# Substitutions in a nanobody designed against an SCP2 domain-containing protein

The target was an SCP2 domain-containing protein from Actinomycetes.

Target sequence: MTERFEAGSEQWMSALREVVEETLKGVDVTGVQVAFYEEYLNPPAHLLAHGETTLTWHVEIGEKAVAIGPGRVADPTFWIEADYEGVLRLVRALSTDPALPEIVRDLETKGRLRSFGDRSKLPPRIAAALVTMHDEIAKRTK

Starting nanobody, numbered sequentially: DVQLVESGGGLVQPGGSLRLSCAASESNFFSSYAAWYRQGPGEQRELVAVIDVGLGKNYADSVKGRFTISRDNAKNMVYLLMSNLRPEDTAVYYCNRNPNGPWGQGTQVTVSS

Computed backbone of the complex, before any changes:
């Protein structure tokens, strides 16, 4: 049984890094330049770094390197802004969960999930990798 | 194991159109993620289109503007509308949500000049 962590905790961030790195090992990143971040609003106070008001992390995928870290990234391909409680519903759900489309619609309709940038710029192989990453982190989230 | 059945292929002249369909035996198999792949003679299988839970669509550069992926969750079906077909689109087309299989038999698309 895979150990599960509170979304946004230090341990969860370490799990996320591991998931991203493992998923991309099998992916051809030739010519890829993709960066994105996710910003979670209203997280529990214990998850916030000193002086921060949101829980934010980013991923950069390039031909030479992959980077995962806290905070935003400059000039992102896309980014999302989501309420922490709302995004937790998504992070816990596998991509095969029949409830997931309605969860997304509900959050978007209520303004608790907002997407920015242009996801259509993603190569299909990167778009597919993001789904794998989602499922793998879902298995490790409380 | 899920059974995947692709259909709608055929022989078509350049510039023609085809609509591929894919059914899965497992309910909700395509509810969040679906993809179309193709494999030409002597080539590796390549990912040509994806559709995600947010209805985001991504296409390989070689088919962008000509192919459209869509999904009908009520029927558990995914589709690929192919327009302005070219000889280089000749391939066996496969659907899936998992790049590692299992795979259906695929549907042959042949574009003859």
């Amino acid at each position: 049984m895979t150990e599960r962590f509170e979304a946004g905790s230090e341990q969860w961030m370490s799990a996320l890094r591991e998931v991203v790195e493992e998923t991309l090992k099998g992916v051809d990143v030739t010519g890829v330049q993709v960066a994105f971040y996710e910003e979670y609003l209203n997280p529990p106070a214990h998850l916030l770094a000193h002086g921060e008001t949101t829980l934010t992390w980013h991923v950069e995928i390039g031909e030479k390197a992959v980077a995962i870290g806290p905070g935003r990234v400059a000039d992102p391909t896309f980014w999302i802004e989501a309420d922490y409680e709302g995004v937790l519903r998504l992070v816990r759900a596998l991509s095969t969960d029949p409830a997931l489309p309605e969860i997304v619609r509900d959050l978007e309709t209520k303004g608790r999930l907002r997407s920015f940038g242009d996801r259509s710029k993603l190569p299909p192989r990167i778009a597919a990798a993001l789904v794998t990453m989602h499922d793998e982190i879902a298995k490790r989230t409380k | 194991d899920v059974q995947l059945v692709e259909s709608g292929g055929g022989l078509v002249q350049p510039g023609g159109s085809l609509r591929l369909s894919c059914a899965a035996s497992e309910s909700n198999f395509f509810s969040s993620y679906a993809a179309w792949y193709r494999q030409g003679p002597g080539e590796q299988r390549e990912l040509v289109a994806v559709i995600d839970v947010g209805l985001g669509k991504n296409y390989a550069d070689s088919v962008k503007g000509r192919f459209t992926i869509s999904r009908d969750n009520a029927k558990n079906m995914v589709y690929l509308l192919m327009s302005n077909l070219r000889p280089e689109d000749t391939a066996v087309y496969y659907c899936n949500r998992n790049p590692n299989g299992p795979w259906g038999q695929g549907t042959q698309v042949t574009v003859s000049s």

All structures and effects on binding described here were predicted by computation, and none was measured experimentally.

1. The first mutant carried Y59F in CDR2, where the tyrosine only grazed target P124. Relative to the starting design, the substitution was predicted to impair binding, and it was dropped. No reliable pose emerged. So marginal a contact did not explain why losing a hydroxyl mattered.

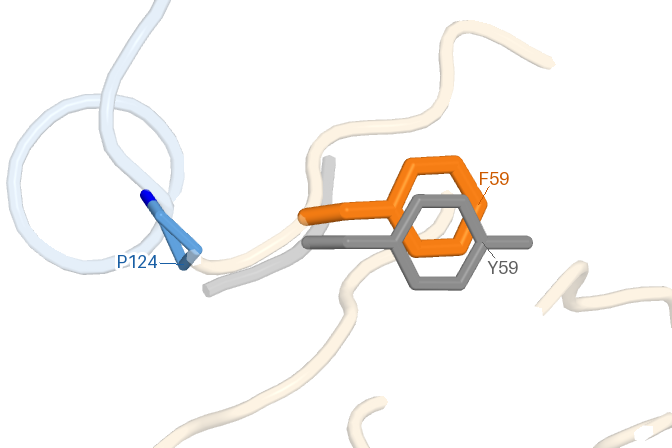
Y59F beside target P124, with the old side chain in gray, the new one in orange and the target in blue. These views use one predicted model apiece and draw its polar contacts as dashes; a bond that most other predictions lack is treated as absent in the text.

2. S31L replaced a CDR1 serine that lightly brushed target T96, D97, P98 and P101. Binding was predicted to be severely impaired, so the starting design remained the current lead. The mutant could not be placed with confidence, perhaps because a purely nonpolar side chain suited this partly polar edge of the site poorly.

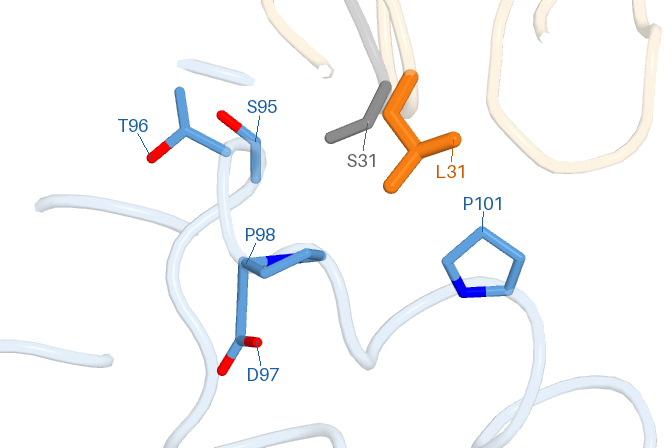
S31L with target S95, T96, D97, P98 and P101.

3. N58F removed a CDR2 asparagine that hydrogen-bonded to the target backbone at R119 and L122 and lay against L122, P124 and A127. This was predicted to impair binding greatly, and N58 was retained. The resulting pose was uncertain. A phenyl ring cannot reproduce an amide's hydrogen bonds, and its bulk may also have crowded the target backbone.

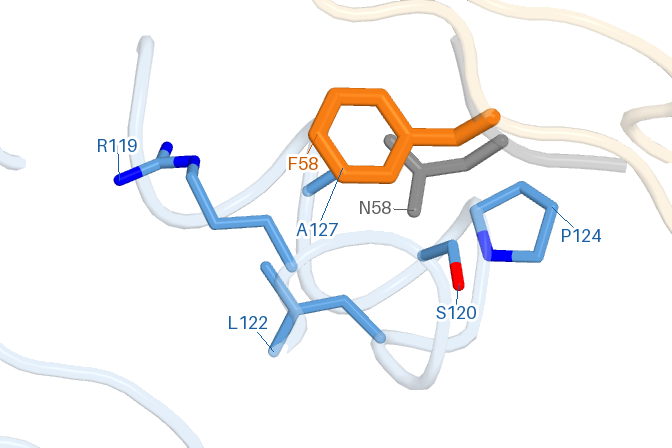
N58F with target R119, S120, L122, P124 and A127.

4. In CDR1, S32Q lengthened a serine that rested against target S95 and hydrogen-bonded to its backbone. A large impairment of binding was predicted, and the mutant was discarded. It had no dependable pose. Glutamine can also donate a hydrogen bond, but its donor probably reached too far to preserve this one.

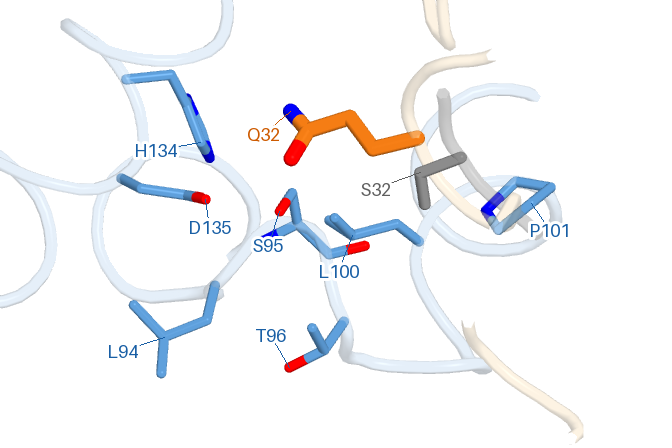
S32Q with nearby target residues, including S95, T96, L100 and H134.

5. Y33F took the hydroxyl from a CDR1 tyrosine lying against target A128 and V131. The substitution was predicted to improve binding greatly, and this mutant became the current lead. F33 kept both contacts. The nonpolar patch on this target helix probably favored a ring with no polar group, since a hydroxyl is costly to withdraw from water unless it finds a partner.

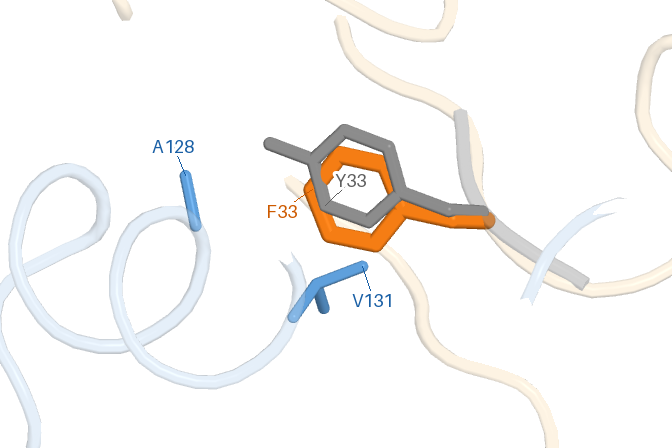
Y33F with target A128 and V131.

6. P99V altered a CDR3 proline that had no persistent contact with the target. It was predicted to improve binding and was carried forward with Y33F. V99 made no lasting contact either, so direct interactions did not account for the gain. Releasing proline's backbone constraint may have let the loop settle more favorably.

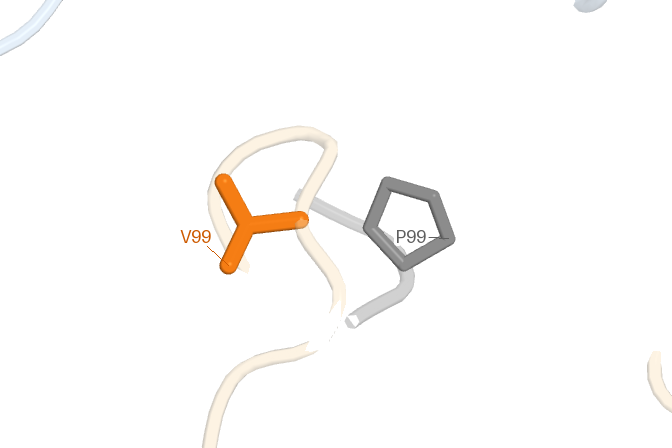
P99V, with the old binder overlaid on the new pose and no target residue near enough to draw.

7. V50S placed a small polar residue in CDR2, where valine had pressed against target P124. Predicted binding was sharply impaired, and the current lead stood. No trustworthy pose was obtained. The proline ring likely needed a closely fitting nonpolar partner, which serine could not supply.

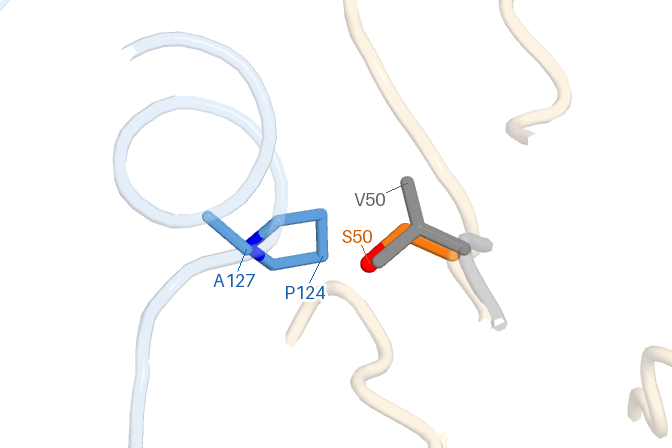
V50S with target P124 and A127.

8. F33M exchanged the ring that covered target A128 and V131 for a flexible side chain. The exchange was predicted to impair binding severely, so F33 stayed. M33 still reached both residues, which suggested that nonpolar contact alone was insufficient and that the flat, rigid shape of phenylalanine mattered.

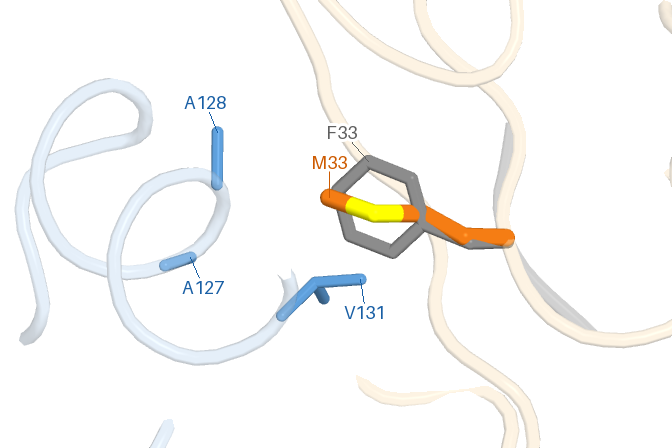
F33M with target A127, A128 and V131.

9. N98F replaced a CDR3 asparagine that, in the current lead, hydrogen-bonded to the backbone of target A128. This substitution was predicted to impair binding and was not kept. F98 lay against target A128 and V131, while binder F33 lost its contact with A128 and binder V50 its contact with target P124. The added ring apparently sacrificed a hydrogen bond to compete for a surface that was already occupied.

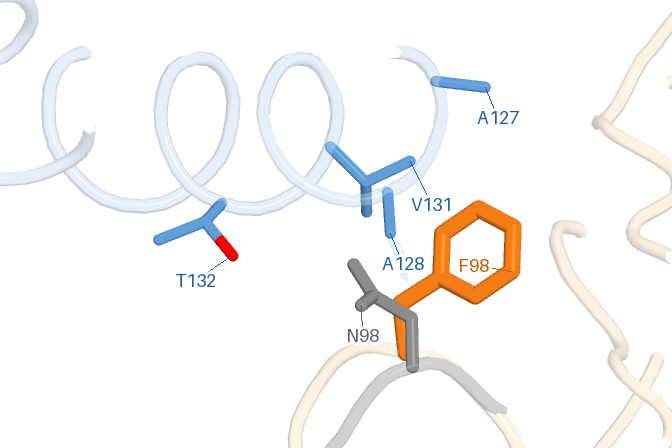
N98F with target A127, A128, V131 and T132.

10. V50M put a longer nonpolar residue in place of the valine adjoining target P124. The prediction was a large impairment of binding, and valine was retained. The binder's placement became uncertain. Taken with V50S, this suggested that the position required compactness as well as hydrophobicity.

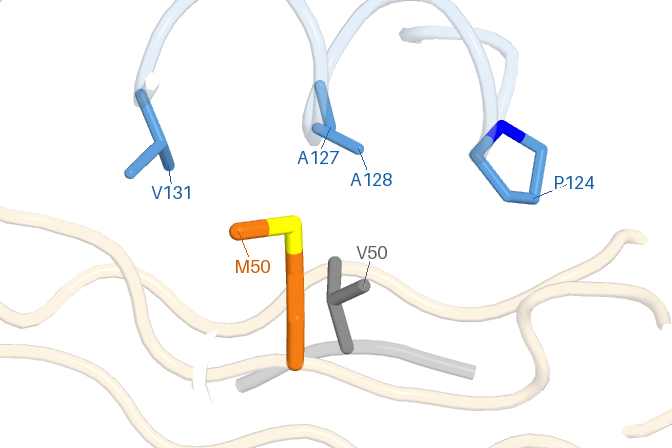
V50M with target P124, A127, A128 and V131.

11. R97K conserved the positive charge of a CDR3 arginine that leaned on target T96. It was predicted to impair binding greatly, leaving the current lead unchanged. K97 made only glancing contact with T96. Arginine's greater reach and broad guanidinium group therefore seemed to provide something that charge alone did not.

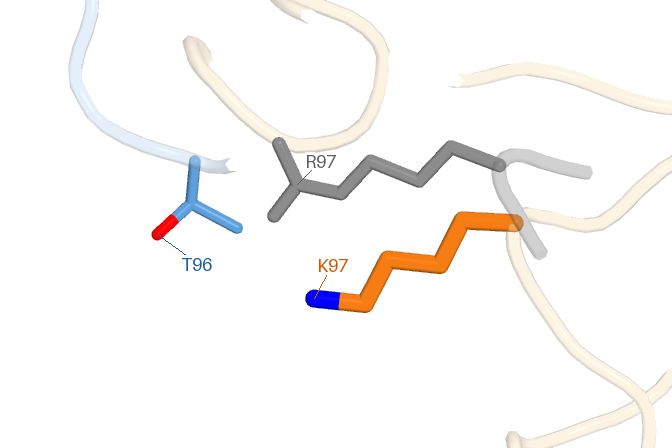
R97K with target T96.

12. G54L added a side chain to a CDR2 glycine that had no consistent target contact. A large improvement in binding was predicted, and G54L joined Y33F and P99V in the current lead. L54 nestled against target L90 and V104, and its backbone hydrogen-bonded to target R119. Binder L55 also gained contacts with target A127 and L130, although binder D52 lost a salt bridge to R119. The extra nonpolar burial and the new hydrogen bond probably outweighed that loss.

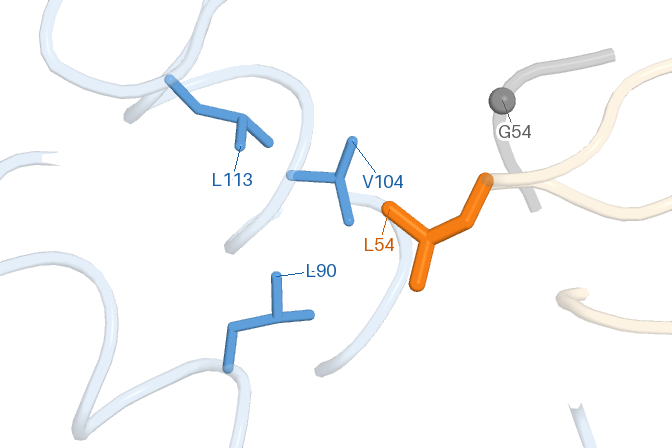
G54L with target L90, V104 and L113, with the old binder overlaid on the new pose.

13. S32Y introduced an aromatic ring where serine had hydrogen-bonded to the backbone of target S95. Binding was predicted to be heavily impaired, and the mutant was set aside. The pose shifted, with Y32 meeting target L90, L100, V131 and H134. Binder N28 left target P98 for P101 and hydrogen bonds to the T96 and D97 backbone, while binder V53 lost target L100 and P101. As with S32Q, a larger residue seemed incompatible with the close approach that serine allowed, and the new contacts did not compensate.

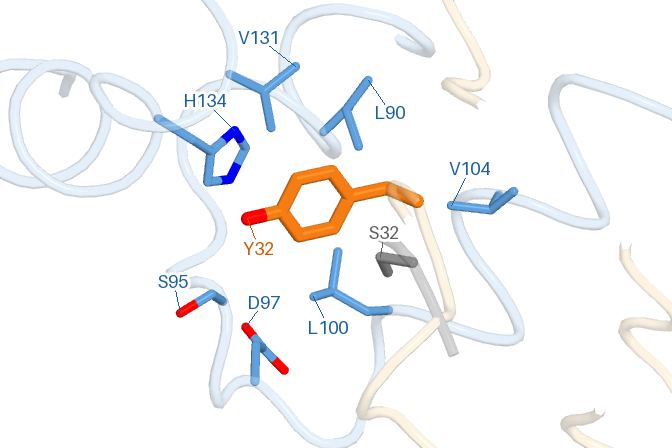
S32Y with target residues including L90, S95, L100, V131 and H134.

14. V53Y enlarged a CDR2 valine seated against target L100, P101 and V104. The substitution was predicted to impair binding and was dropped. Y53 held P101 and V104 but not L100, and neighboring binder L54 lost target L90 and V104. Binder S32 gained a hydrogen bond to the backbone of target D97, which apparently did not make up for the disturbed nonpolar cluster.

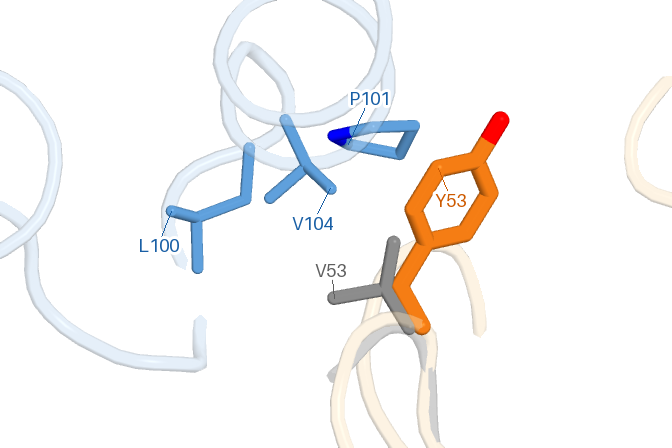
V53Y with target L100, P101 and V104.

15. S31R replaced a serine that now only skimmed target P98 and P101. Predicted binding was essentially unchanged, and the current lead was kept. R31 hydrogen-bonded to the P98 backbone, lay against P101 and formed a salt bridge with target E102. The cost of desolvating and ordering arginine may have cancelled these gains. Its tolerance argued against size alone as the problem with S31L, although the two were tested in different backgrounds.

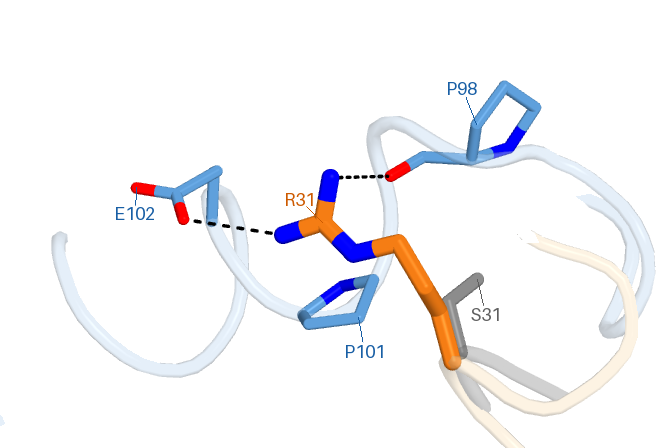
S31R with target P98, P101 and E102.

16. N28R changed a CDR1 asparagine that sat against target P98. It was predicted to leave binding about the same and was not adopted. R28 touched the same proline, suggesting that this contact depended little on side-chain length or charge.

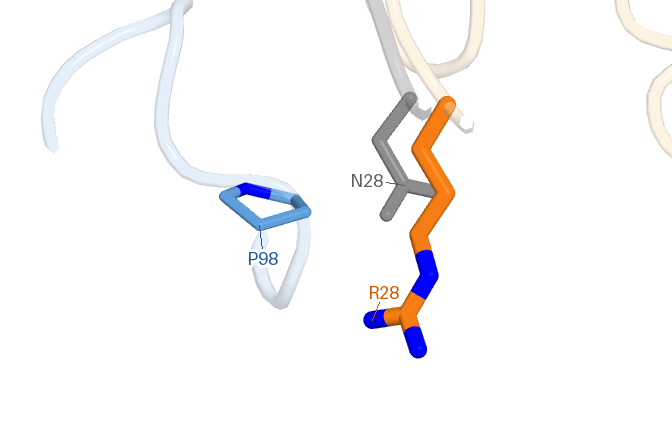
N28R with target P98.

The best design combined Y33F, P99V and G54L. It had a confidently modelled interface and was predicted to bind far better than the starting nanobody.

Final sequence: DVQLVESGGGLVQPGGSLRLSCAASESNFFSSFAAWYRQGPGEQRELVAVIDVLLGKNYADSVKGRFTISRDNAKNMVYLLMSNLRPEDTAVYYCNRNVNGPWGQGTQVTVSS

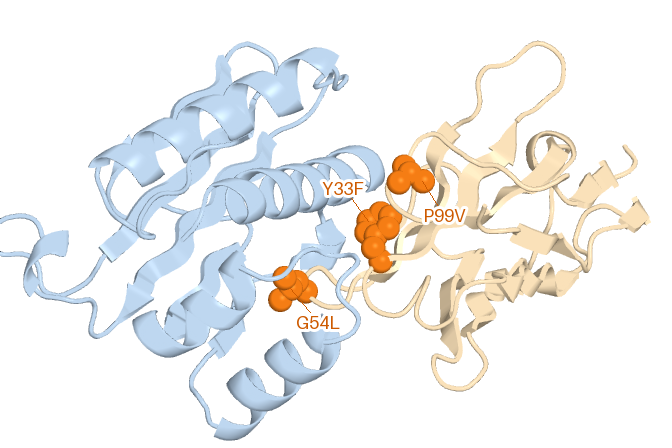
The final complex, with the target in pale blue, the binder in pale orange and the side chains that differ from the start as orange spheres.

Overall, the predictions favored closely fitted nonpolar side chains against the target's helices. On one side, these were the phenyl ring of binder F33 on target A128 and V131, and the compact binder V50, with framework L47, on target P124. On the other, binder V53 and L54 together covered target L90, L100, P101 and V104, while binder L55 reached target A127 and L130. Valine was also preferred to proline at binder position 99, presumably for an indirect reason.

Around this core, the predictions favored short polar residues that hydrogen-bonded to the target backbone: binder S32 to S95, N58 to R119 and L122, and N98 to A128. Binder R97 was preferred to lysine against target T96, whereas binder positions 28 and 31 accepted arginine without benefit. The changes to avoid were enlarging the short polar anchors, replacing F33 with methionine, resizing V50, enlarging V53, placing leucine at position 31 and removing the Y59 hydroxyl. Added bulk was predicted to help only at position 54, where there had been no side chain and a nonpolar target surface lay within reach.